The target was a y4mF family transcriptional regulator from Fibrobacter.

Target sequence: MEEIGKQIAERRKKKGLSQQDLAEMSGISPRTINSVEQGKANPSINVLNKMVRPLGFVVTLSERVRHE

Starting antibody Fv, numbered sequentially along each chain: VH: EVQLVESGGGLVKPGGSLRLSCAASGFTFSKNVMHWVRQTPEKRLEWVATINVDGSEKYFPDSVKGRFTISRDNAKNSLYLQMNSLRAEDTAVYYCARDPGTKISPYNRIITVWGQGTTVTVSS VL: DIVMTQTPLSLSVTPGQPASISCKSSQRLPEVDGLINLNWYLQKPGQSPQLLIYYVSLRYSGVPDRFSGSGSGTDFTLKISRVEAEDVGVYYCMQGAQEPITFGGGTKVEIK

Predicted structure:
């Protein structure tokens, strides 16, 4: 969650959006957004998707990378 | 509650001037890019001005450039449109409009909140 | 300037039936960081416009899920799966991808 929270904060700031702006666009409270960005929350997948779609992200699964 | 309330519309003769005001409440006005958008009697929507959060950047379409000026007073939570050299085609309902961002960008040029509008009629 | 063309100009719809509105841009709207700045507004009679859909397909807070948006490139569509009496008004598309911001000419939706 900490790494995902950093990615969310970084993209939000790149777009010039405050946490309040993202809250209004996503329907997720500013408190929840802040907690997720700080790595202090464990949101449902539905909440995470709503939060990141205005930022151009989707939540998906990746296969494990095989290394030698 | 987020609110934008326009005032200052009225009847004016061609060549005249009007100053529109917009009172903002329910959000941190100083953190949002703002626009003016007008709706003609034919119900077409036209963008007429944009201002960034500190007023250092202002943009206008060619149709009003040089005649209209946009300004803001962040201490009073107020947005203004000074309209000079008015023409009949400037007759419209003028809306104050909030952008969801702190800077002008291709991501954010969206209007999330509209005011109720103020009517400007330019007629002999 | 990017010209936004809406069709049809008006729709008369039986309650409970679907509606579809087309918006075409005169040039491709770019995808920037996974987003296309194409938006939809509804102006109900006697009211100011209100945001329905932003970034092509994202519903703004409080918008019912019977509204959906899609499209890419130059072709964009708003669909209402089951039209209700409260959906009456004029629908506008808008691009904010580049200055000047431009709107479609509007589509009036009525109940017959």
């Amino acid at each position: 969650m900490e790494e995902i929270g950093k990615q969310i904060a970084e993209r939000r700031k790149k777009k010039g959006l405050s946490q309040q702006d993202l809250a209004e666009m996503s329907g997720i409270s500013p408190r929840t957004i802040n907690s997720v960005e700080q790595g202090k929350a464990n949101p449902s997948i539905n909440v995470l998707n709503k939060m990141v779609r205005p930022l151009g992200f989707v939540v998906t699964l990746s296969e494990r990378v095989r290394h030698e | 509650e987020v609110q934008l309330v326009e005032s200052g519309g009225g009847l004016v003769k061609p060549g005249g001037s009007l100053r529109l005001s917009c009172a903002a409440s329910g959000f941190t006005f100083s953190k949002n890019v703002m626009h003016w958008v007008r709706q003609t009697p034919e119900k077409r929507l036209e963008w007429v001005a944009t201002i960034n959060v500190d007023g250092s950047e202002k943009y206008f379409p060619d149709s009003v450039k040089g005649r209209f000026t946009i300004s803001r007073d962040n201490a009073k939570n107020s947005l203004y449109l000074q309209m000079n050299s008015l023409r009949a085609e400037d007759t419209a309902v003028y809306y104050c409009a909030r952008d969801p961002g702190t800077k002008i960008s291709p991501y954010n040029r969206i209007i999330t909140v509209w005011g109720q509008g103020t009517t400007v009629t330019v007629s002999s | 300037d990017i010209v936004m063309t809406q069709t049809p100009l008006s729709l008369s719809v039986t309650p409970g039936q679907p509606a579809s509105i087309s918006c075409k841009s005169s040039q491709r709207l770019p995808e920037v960081d996974g987003l296309i700045n194409l938006n939809w507004y509804l102006q109900k009679p006697g009211q100011s416009p209100q945001l329905l859909i932003y970034y092509v397909s994202l519903r703004y807070s409080g918008v019912p899920d019977r509204f959906s948006g899609s499209g890419s490139g130059t072709d964009f569509t708003l669909k209402i799966s089951r039209v209700e009496a409260e959906d009456v008004g004029v629908y506008y598309c808008m691009q904010g991808a580049q200055e000047p911001i431009t709107f479609g000419g509007g589509t009036k939706v009525e109940i017959k």

All structures and binding effects here were computed predictions, not measurements.

The first trial put arginine in place of heavy-chain Lys103 and leucine in place of heavy-chain Asn108. Predicted affinity was about the same. Arg103 kept the hydrogen bond to the target's Lys14 backbone and also reached that of Lys13, but stopped packing against Gly16. Leu108 traded a hydrogen bond to the target's Lys15 backbone for contact with Gly16 and Leu17, while packing against Arg11 and Lys15 was lost elsewhere. Gains and losses may have cancelled, and the starting design remained the parent.

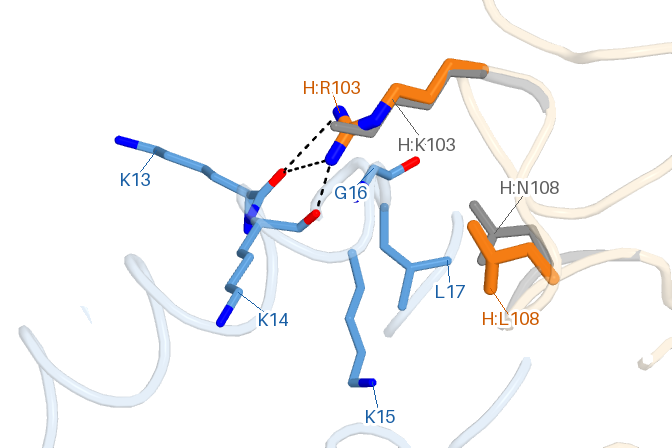
Arginine at heavy-chain 103 and leucine at 108 beside target Lys13 to Leu17, with old side chains gray, new ones orange and target residues blue. Here and below, any dashes link polar atoms that lie close in one sampled model; only those that persist from model to model count as bonds in the text.

Next, the light chain received glutamine in place of Asp33, aspartate in place of Tyr55 and glutamate in place of Leu58. This was a far poorer predicted binder, with no reliable bound arrangement. Asp33 had formed a salt bridge with target Lys14, which neutral glutamine could not reproduce. The other substitutions put charges where side chains had covered target Pro54, probably a poor match for its nonpolar ring.

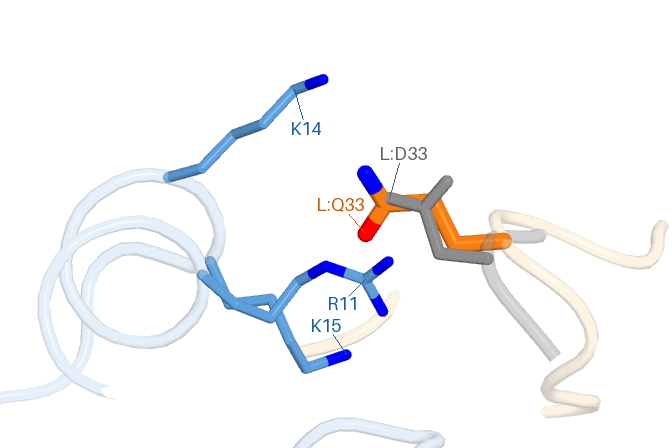
Glutamine in place of light-chain Asp33, with target Arg11, Lys14 and Lys15.

Phenylalanine in place of heavy-chain Arg98, with threonine in place of light-chain Leu58, was predicted to impair binding severely. The complex could not be modelled with confidence. Phenylalanine could not replace the salt bridge to target Glu24, and the shorter threonine may have covered target Arg53 and Pro54 less well.

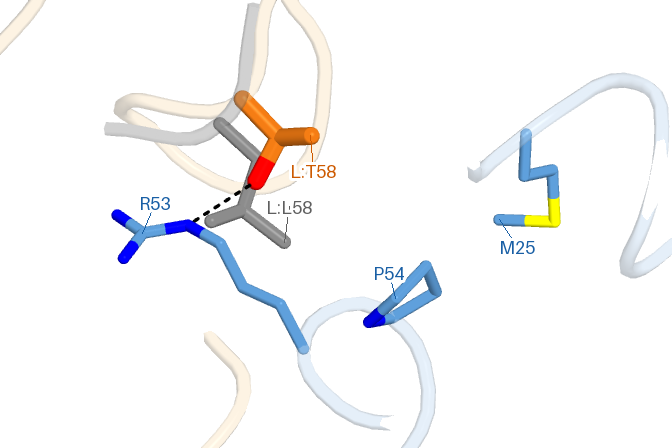
Threonine in place of light-chain Leu58, with target Met25, Arg53 and Pro54.

Another trial combined asparagine in place of heavy-chain Arg98, tryptophan in place of heavy-chain Asn108 and leucine in place of light-chain Tyr54. Predicted affinity was much lower, and the binding geometry was uncertain. The original side chains had all made polar contacts, with target Glu24 and the backbones of Lys15 and Met25 respectively. Tyr54, a framework residue, had also rested against target Met25 and Pro54.

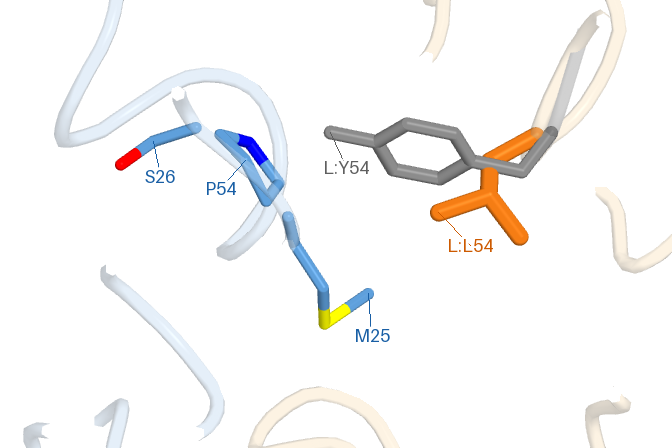
Leucine in place of light-chain Tyr54, overlaid on the parent's pose near target Met25, Ser26 and Pro54.

With tryptophan in place of heavy-chain Asn108, aspartate in place of light-chain Tyr54 and asparagine in place of light-chain Tyr60, the design was expected to be a much weaker binder. No dependable pose emerged. Both tyrosines had lain against target Met25, and small polar replacements were probably poor partners for that hydrophobic side chain.

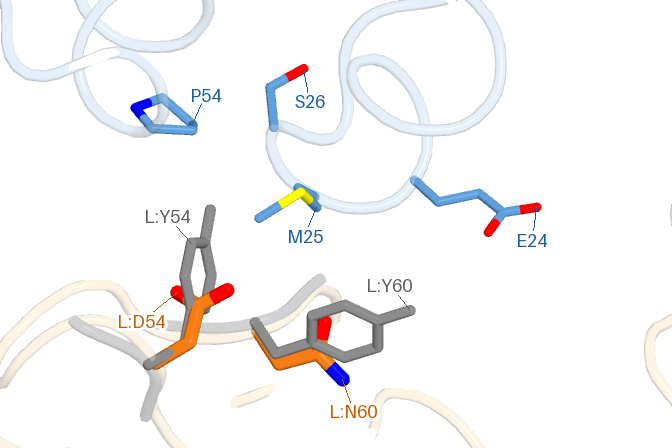
Aspartate at light-chain 54 and asparagine at 60, overlaid on the parent's pose near target Glu24, Met25 and Pro54.

Threonine in place of heavy-chain Tyr107, methionine in place of light-chain Leu35 and tyrosine in place of light-chain Leu58 were together predicted to diminish binding. Met35 added contact with target Leu55, but Thr107 only grazed target Lys15, and Tyr58 held target Arg53 without covering Pro54. The salt bridge from light-chain Asp33 to target Lys14 also disappeared, so the losses apparently outweighed the gain.

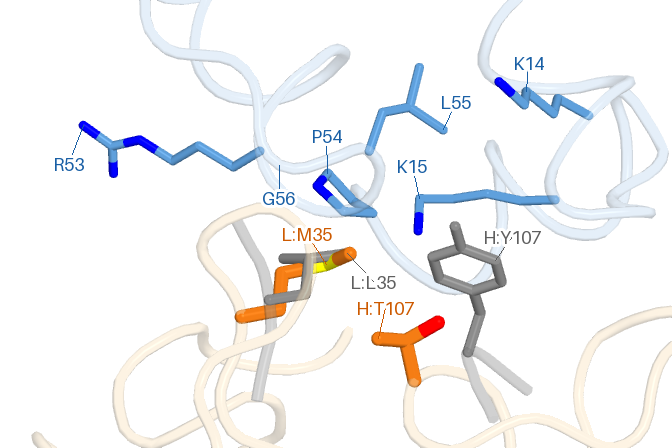
Methionine at light-chain 35 and threonine at heavy-chain 107, with target Lys14, Lys15 and Arg53 to Gly56.

The next trial put histidine in place of heavy-chain Thr102, threonine in place of heavy-chain Asn108 and aspartate in place of light-chain Leu58. Predicted affinity was far lower. His102 kept the hydrogen bonds to target Gly16 and added packing, while Thr108 exchanged its bond to the target's Lys15 backbone for contact with Leu17. Asp58 gained a salt bridge to target Arg53 but left Pro54, and heavy-chain Asn32 lost its bond to target Asp21. The new charge pair seemingly could not compensate.

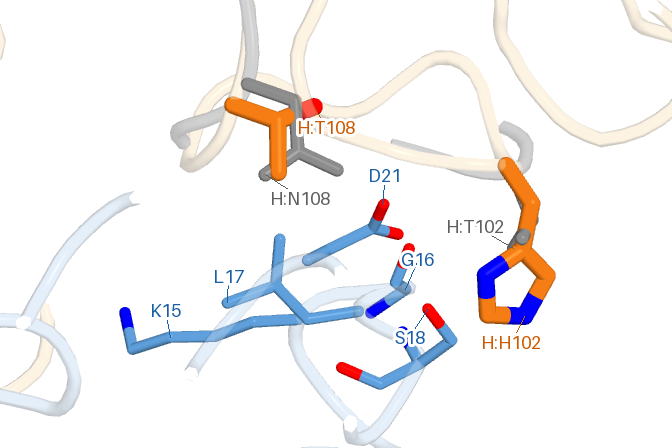
Histidine at heavy-chain 102 and threonine at 108, with target Lys15 to Ser18 and Asp21.

Histidine in place of heavy-chain Asn32, alongside arginine in place of heavy-chain Lys103, left predicted binding essentially unchanged. His32 preserved the hydrogen bond to target Asp21, and Arg103 again reached the backbones of target Lys13 and Lys14. Some light-chain packing against target Lys15 and Met25 was lost. Neither substitution was kept.

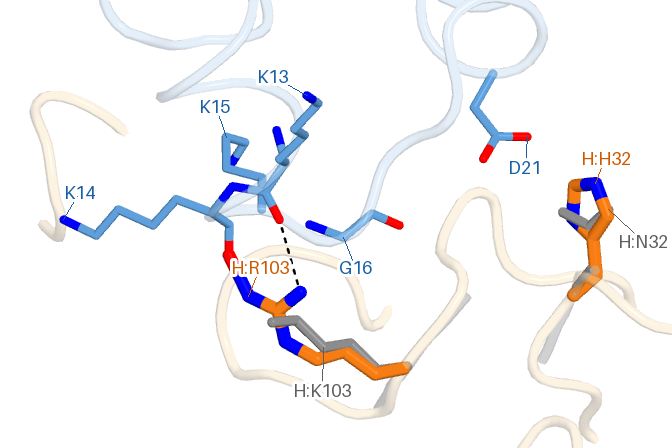
Histidine at heavy-chain 32 and arginine at 103, with target Lys13 to Gly16 and Asp21.

Leucine in place of heavy-chain Lys103 came with glutamate in place of light-chain Asp33 and aspartate in place of light-chain Ser57. The result was a better predicted binder and became the parent. Leu103 gave up the bond to the target's Lys14 backbone and lay against Lys15 and Gly16. The longer Glu33 formed salt bridges with both target Lys14 and Lys15, and Asp57 paired with target Arg53, which serine had hardly reached. Although other packing against target Lys15 was lost, removing a positive charge and adding a negative one plausibly suited this basic surface. No single substitution could be credited.

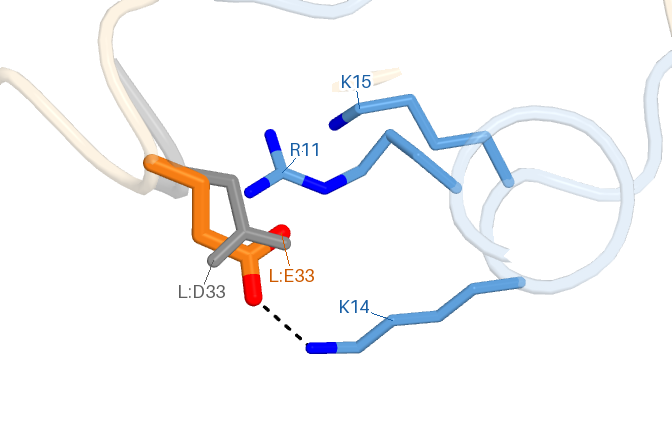
Glutamate in place of light-chain Asp33, with target Arg11, Lys14 and Lys15.

Lysine in place of both heavy-chain Arg98 and Pro100 was predicted to diminish binding sharply, and the antibody could not be placed reliably. Arg98 had paired with target Glu24, while Pro100 had sat against target Leu17 and Met25. Position 98 stayed positive, so the cause may have been arginine's particular geometry, or the exchange of a rigid, nonpolar proline for a flexible, charged residue.

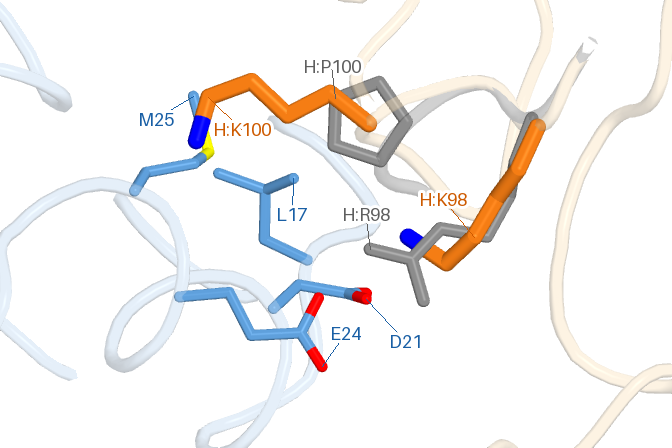
Lysines at heavy-chain 98 and 100, overlaid on the parent's pose near target Leu17, Asp21, Glu24 and Met25.

Serine in place of heavy-chain Gly101, asparagine in place of light-chain Gly34 and aspartate in place of light-chain Leu58 gave a much poorer predicted binder. Asn34 gained a hydrogen bond to the target's Gly56 backbone, and light-chain Glu33 gained a salt bridge to target Arg11. However, Asp58 again paired with target Arg53 at the expense of Pro54, and heavy-chain Leu103 lost contact with target Lys15. Nonpolar packing, or the backbone freedom of the glycines, may have mattered more than extra polar contacts.

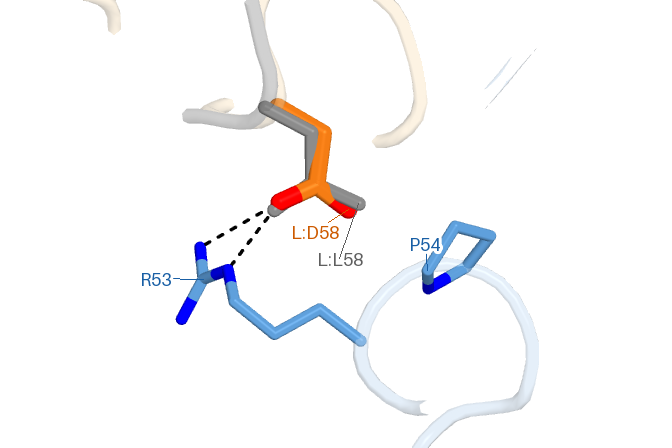
Aspartate in place of light-chain Leu58, with target Arg53 and Pro54.

Then came tyrosine in place of heavy-chain Arg98 and glutamate in place of light-chain Gly34. This variant was expected to be a far weaker binder, and its pose was unresolved. The salt bridge to target Glu24 was again unavailable, and glutamate may have fitted badly where glycine had just brushed target Gly56.

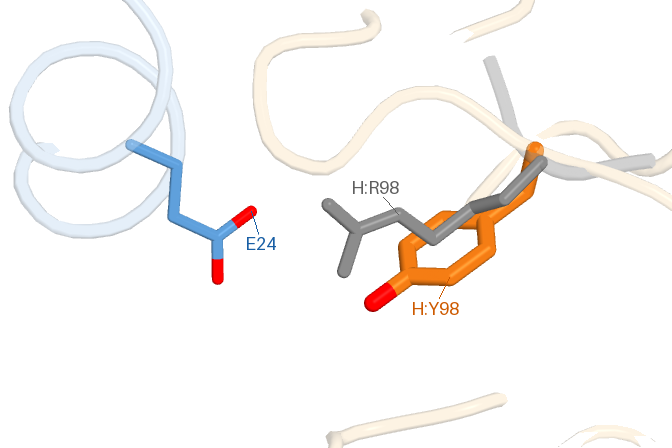
Tyrosine in place of heavy-chain Arg98, overlaid on the parent's pose near target Glu24.

A light-chain trial used serine in place of Tyr54, methionine in place of Leu58 and asparagine in place of Tyr60. Predicted affinity was much lower, with no trustworthy model of the complex. Together, the old residues had covered target Glu24, Met25, Arg53 and Pro54, and removing both aromatic rings probably dismantled much of that packing.

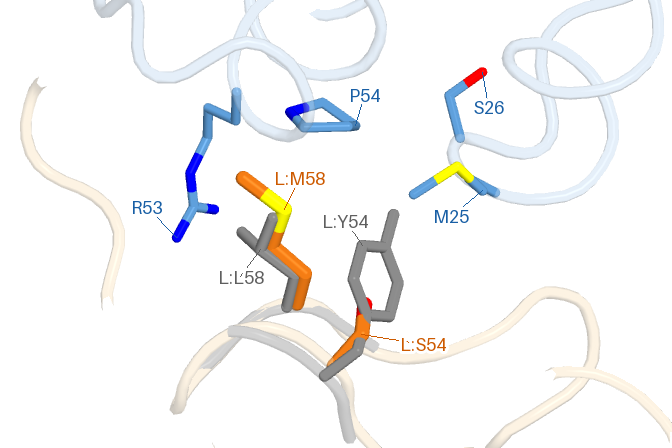
Serine at light-chain 54 and methionine at 58, overlaid on the parent's pose near target Met25, Arg53 and Pro54.

In the heavy chain, histidine in place of Asn32 and serine in place of Thr102 were predicted to boost binding, and both were carried forward. Asn32 had only marginal contact with target Asp21 in the parent, whereas His32 hydrogen-bonded to it. Ser102 retained the bonds to the target's Gly16 backbone. Restoring a missing bond could explain why histidine accompanied a gain here but not earlier, when asparagine already made that bond, though serine may also have contributed.

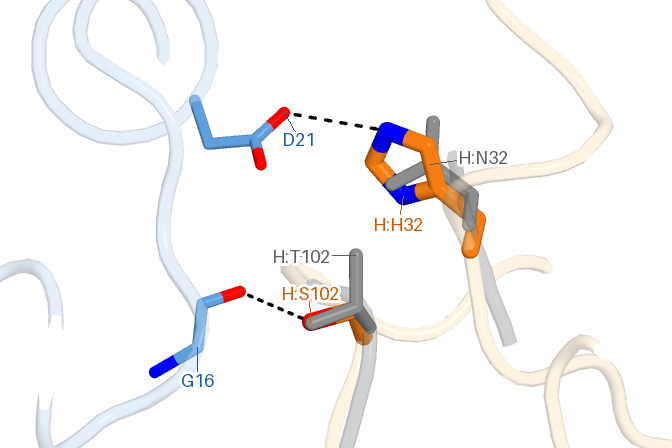
Histidine at heavy-chain 32 and serine at 102, with target Gly16 and Asp21.

Leucine in place of heavy-chain Pro100, isoleucine in place of light-chain Tyr54 and methionine in place of light-chain Arg59 made a poorer predicted binder. Leu100 contacted target Leu17 as well as Met25, and position 59 stayed peripheral. Ile54 still touched target Met25 but had no hydroxyl to bond with its backbone. Light-chain positions 54 and 55 also both lost contact with target Pro54, a plausible further cost.

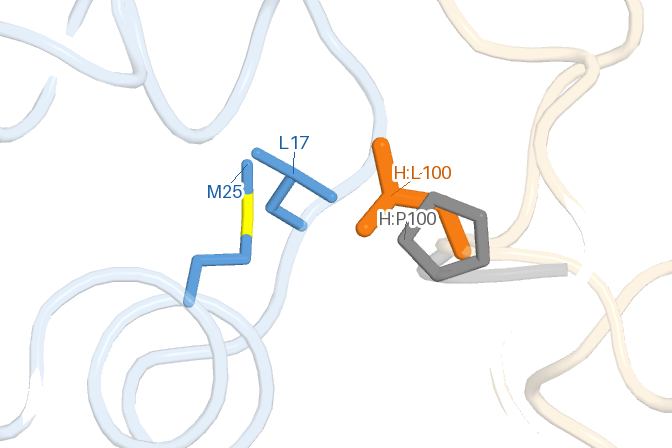
Leucine in place of heavy-chain Pro100, with target Leu17 and Met25.

Asparagine in place of heavy-chain Arg98 was then combined with isoleucine in place of light-chain Glu33 and glutamate in place of light-chain Leu58. The set was predicted to impair binding greatly and gave no convincing bound structure. It removed the charged partners of target Glu24 and Lys14 and the leucine against Pro54, any of which could have been responsible.

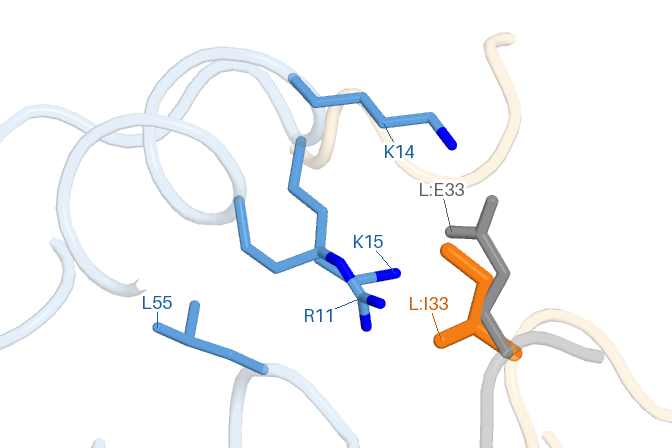
Isoleucine in place of light-chain Glu33, overlaid on the parent's pose near target Arg11, Lys14, Lys15 and Leu55.

With alanine in place of heavy-chain Tyr107, serine in place of light-chain Asn37 and phenylalanine in place of light-chain Tyr60, the design was expected to be a stronger binder, and it became the parent. Positions 107 and 37 had no consistent target contact before or after. Phe60 stayed against target Met25 but left Glu24. Heavy-chain Asn108 lost its bond to target Lys15, and light-chain Tyr55 lost contact with target Pro54. The contacts did not explain the improvement.

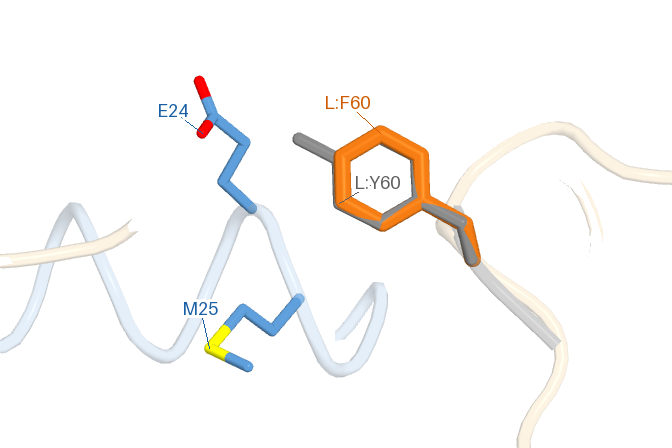
Phenylalanine in place of light-chain Tyr60, with target Glu24 and Met25.

Valine in place of heavy-chain Gly101 was tried with glutamate in place of light-chain Leu58 and histidine in place of light-chain Phe60. Predicted affinity was far lower, and the binding mode was unclear. Valine may have crowded the loop where glycine had skimmed target Gly16, Leu17 and Asp21. The other substitutions made the partners of target Pro54 and Met25 more polar, probably to the detriment of packing.

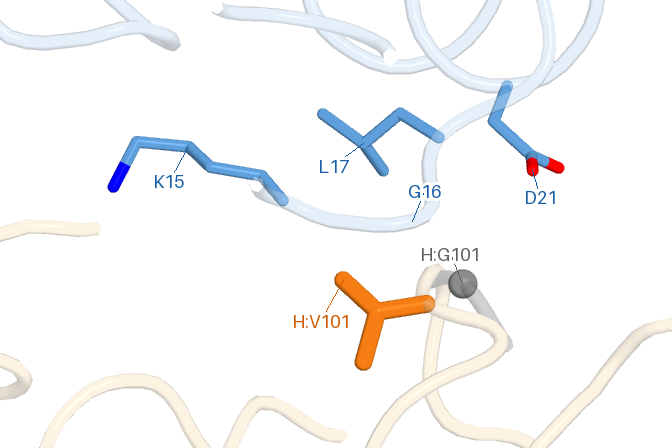
Valine in place of heavy-chain Gly101, with target Lys15, Gly16, Leu17 and Asp21.

The best design overall carried heavy-chain His32, Ser102, Leu103 and Ala107, with light-chain Glu33, Ser37, Asp57 and Phe60. It was a far better predicted binder than the start, and its interface was modelled confidently.

Final sequence: VH: EVQLVESGGGLVKPGGSLRLSCAASGFTFSKHVMHWVRQTPEKRLEWVATINVDGSEKYFPDSVKGRFTISRDNAKNSLYLQMNSLRAEDTAVYYCARDPGSLISPANRIITVWGQGTTVTVSS VL: DIVMTQTPLSLSVTPGQPASISCKSSQRLPEVEGLISLNWYLQKPGQSPQLLIYYVDLRFSGVPDRFSGSGSGTDFTLKISRVEAEDVGVYYCMQGAQEPITFGGGTKVEIK

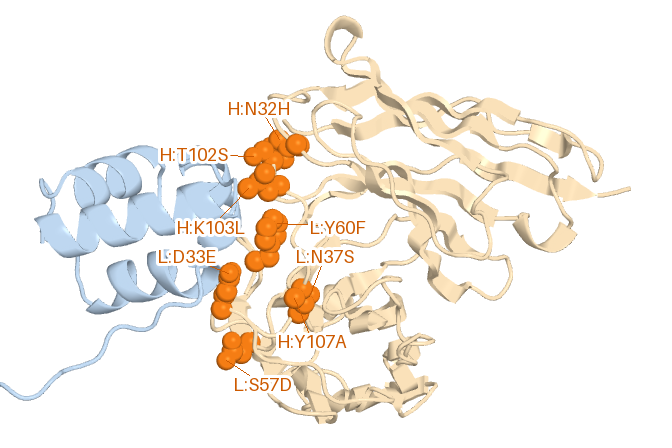
The whole final complex, with the target pale blue, the binder pale orange and side chains that differ from the start as orange spheres.

The predictions favored hydrophobic cover over target Met25 and Pro54, supplied by heavy-chain Pro100 and light-chain Leu35, Tyr54, Leu58 and Phe60. Tyr54 also hydrogen-bonded to the target backbone, whereas position 60 did well with a ring alone. Around that patch they favored complementary polar groups: heavy-chain Arg98 for target Glu24, heavy-chain His32 for target Asp21, and light-chain Glu33 for target Lys14 and Lys15. Target Gly16 was held by a small hydrogen-bonding residue at heavy-chain 102 and leucine at 103. Light-chain Asp57 arrived in a favorable trial, but its salt bridge was absent from the final model.

The predictions disfavored every variant that replaced heavy-chain Arg98, Pro100 or Gly101, or light-chain Gly34, Tyr54 or Leu58, although none of these was changed alone. They also argued against neutral residues at light-chain 33, asparagine or histidine at light-chain 60, and giving up contact with target Pro54 to gain a salt bridge with Arg53.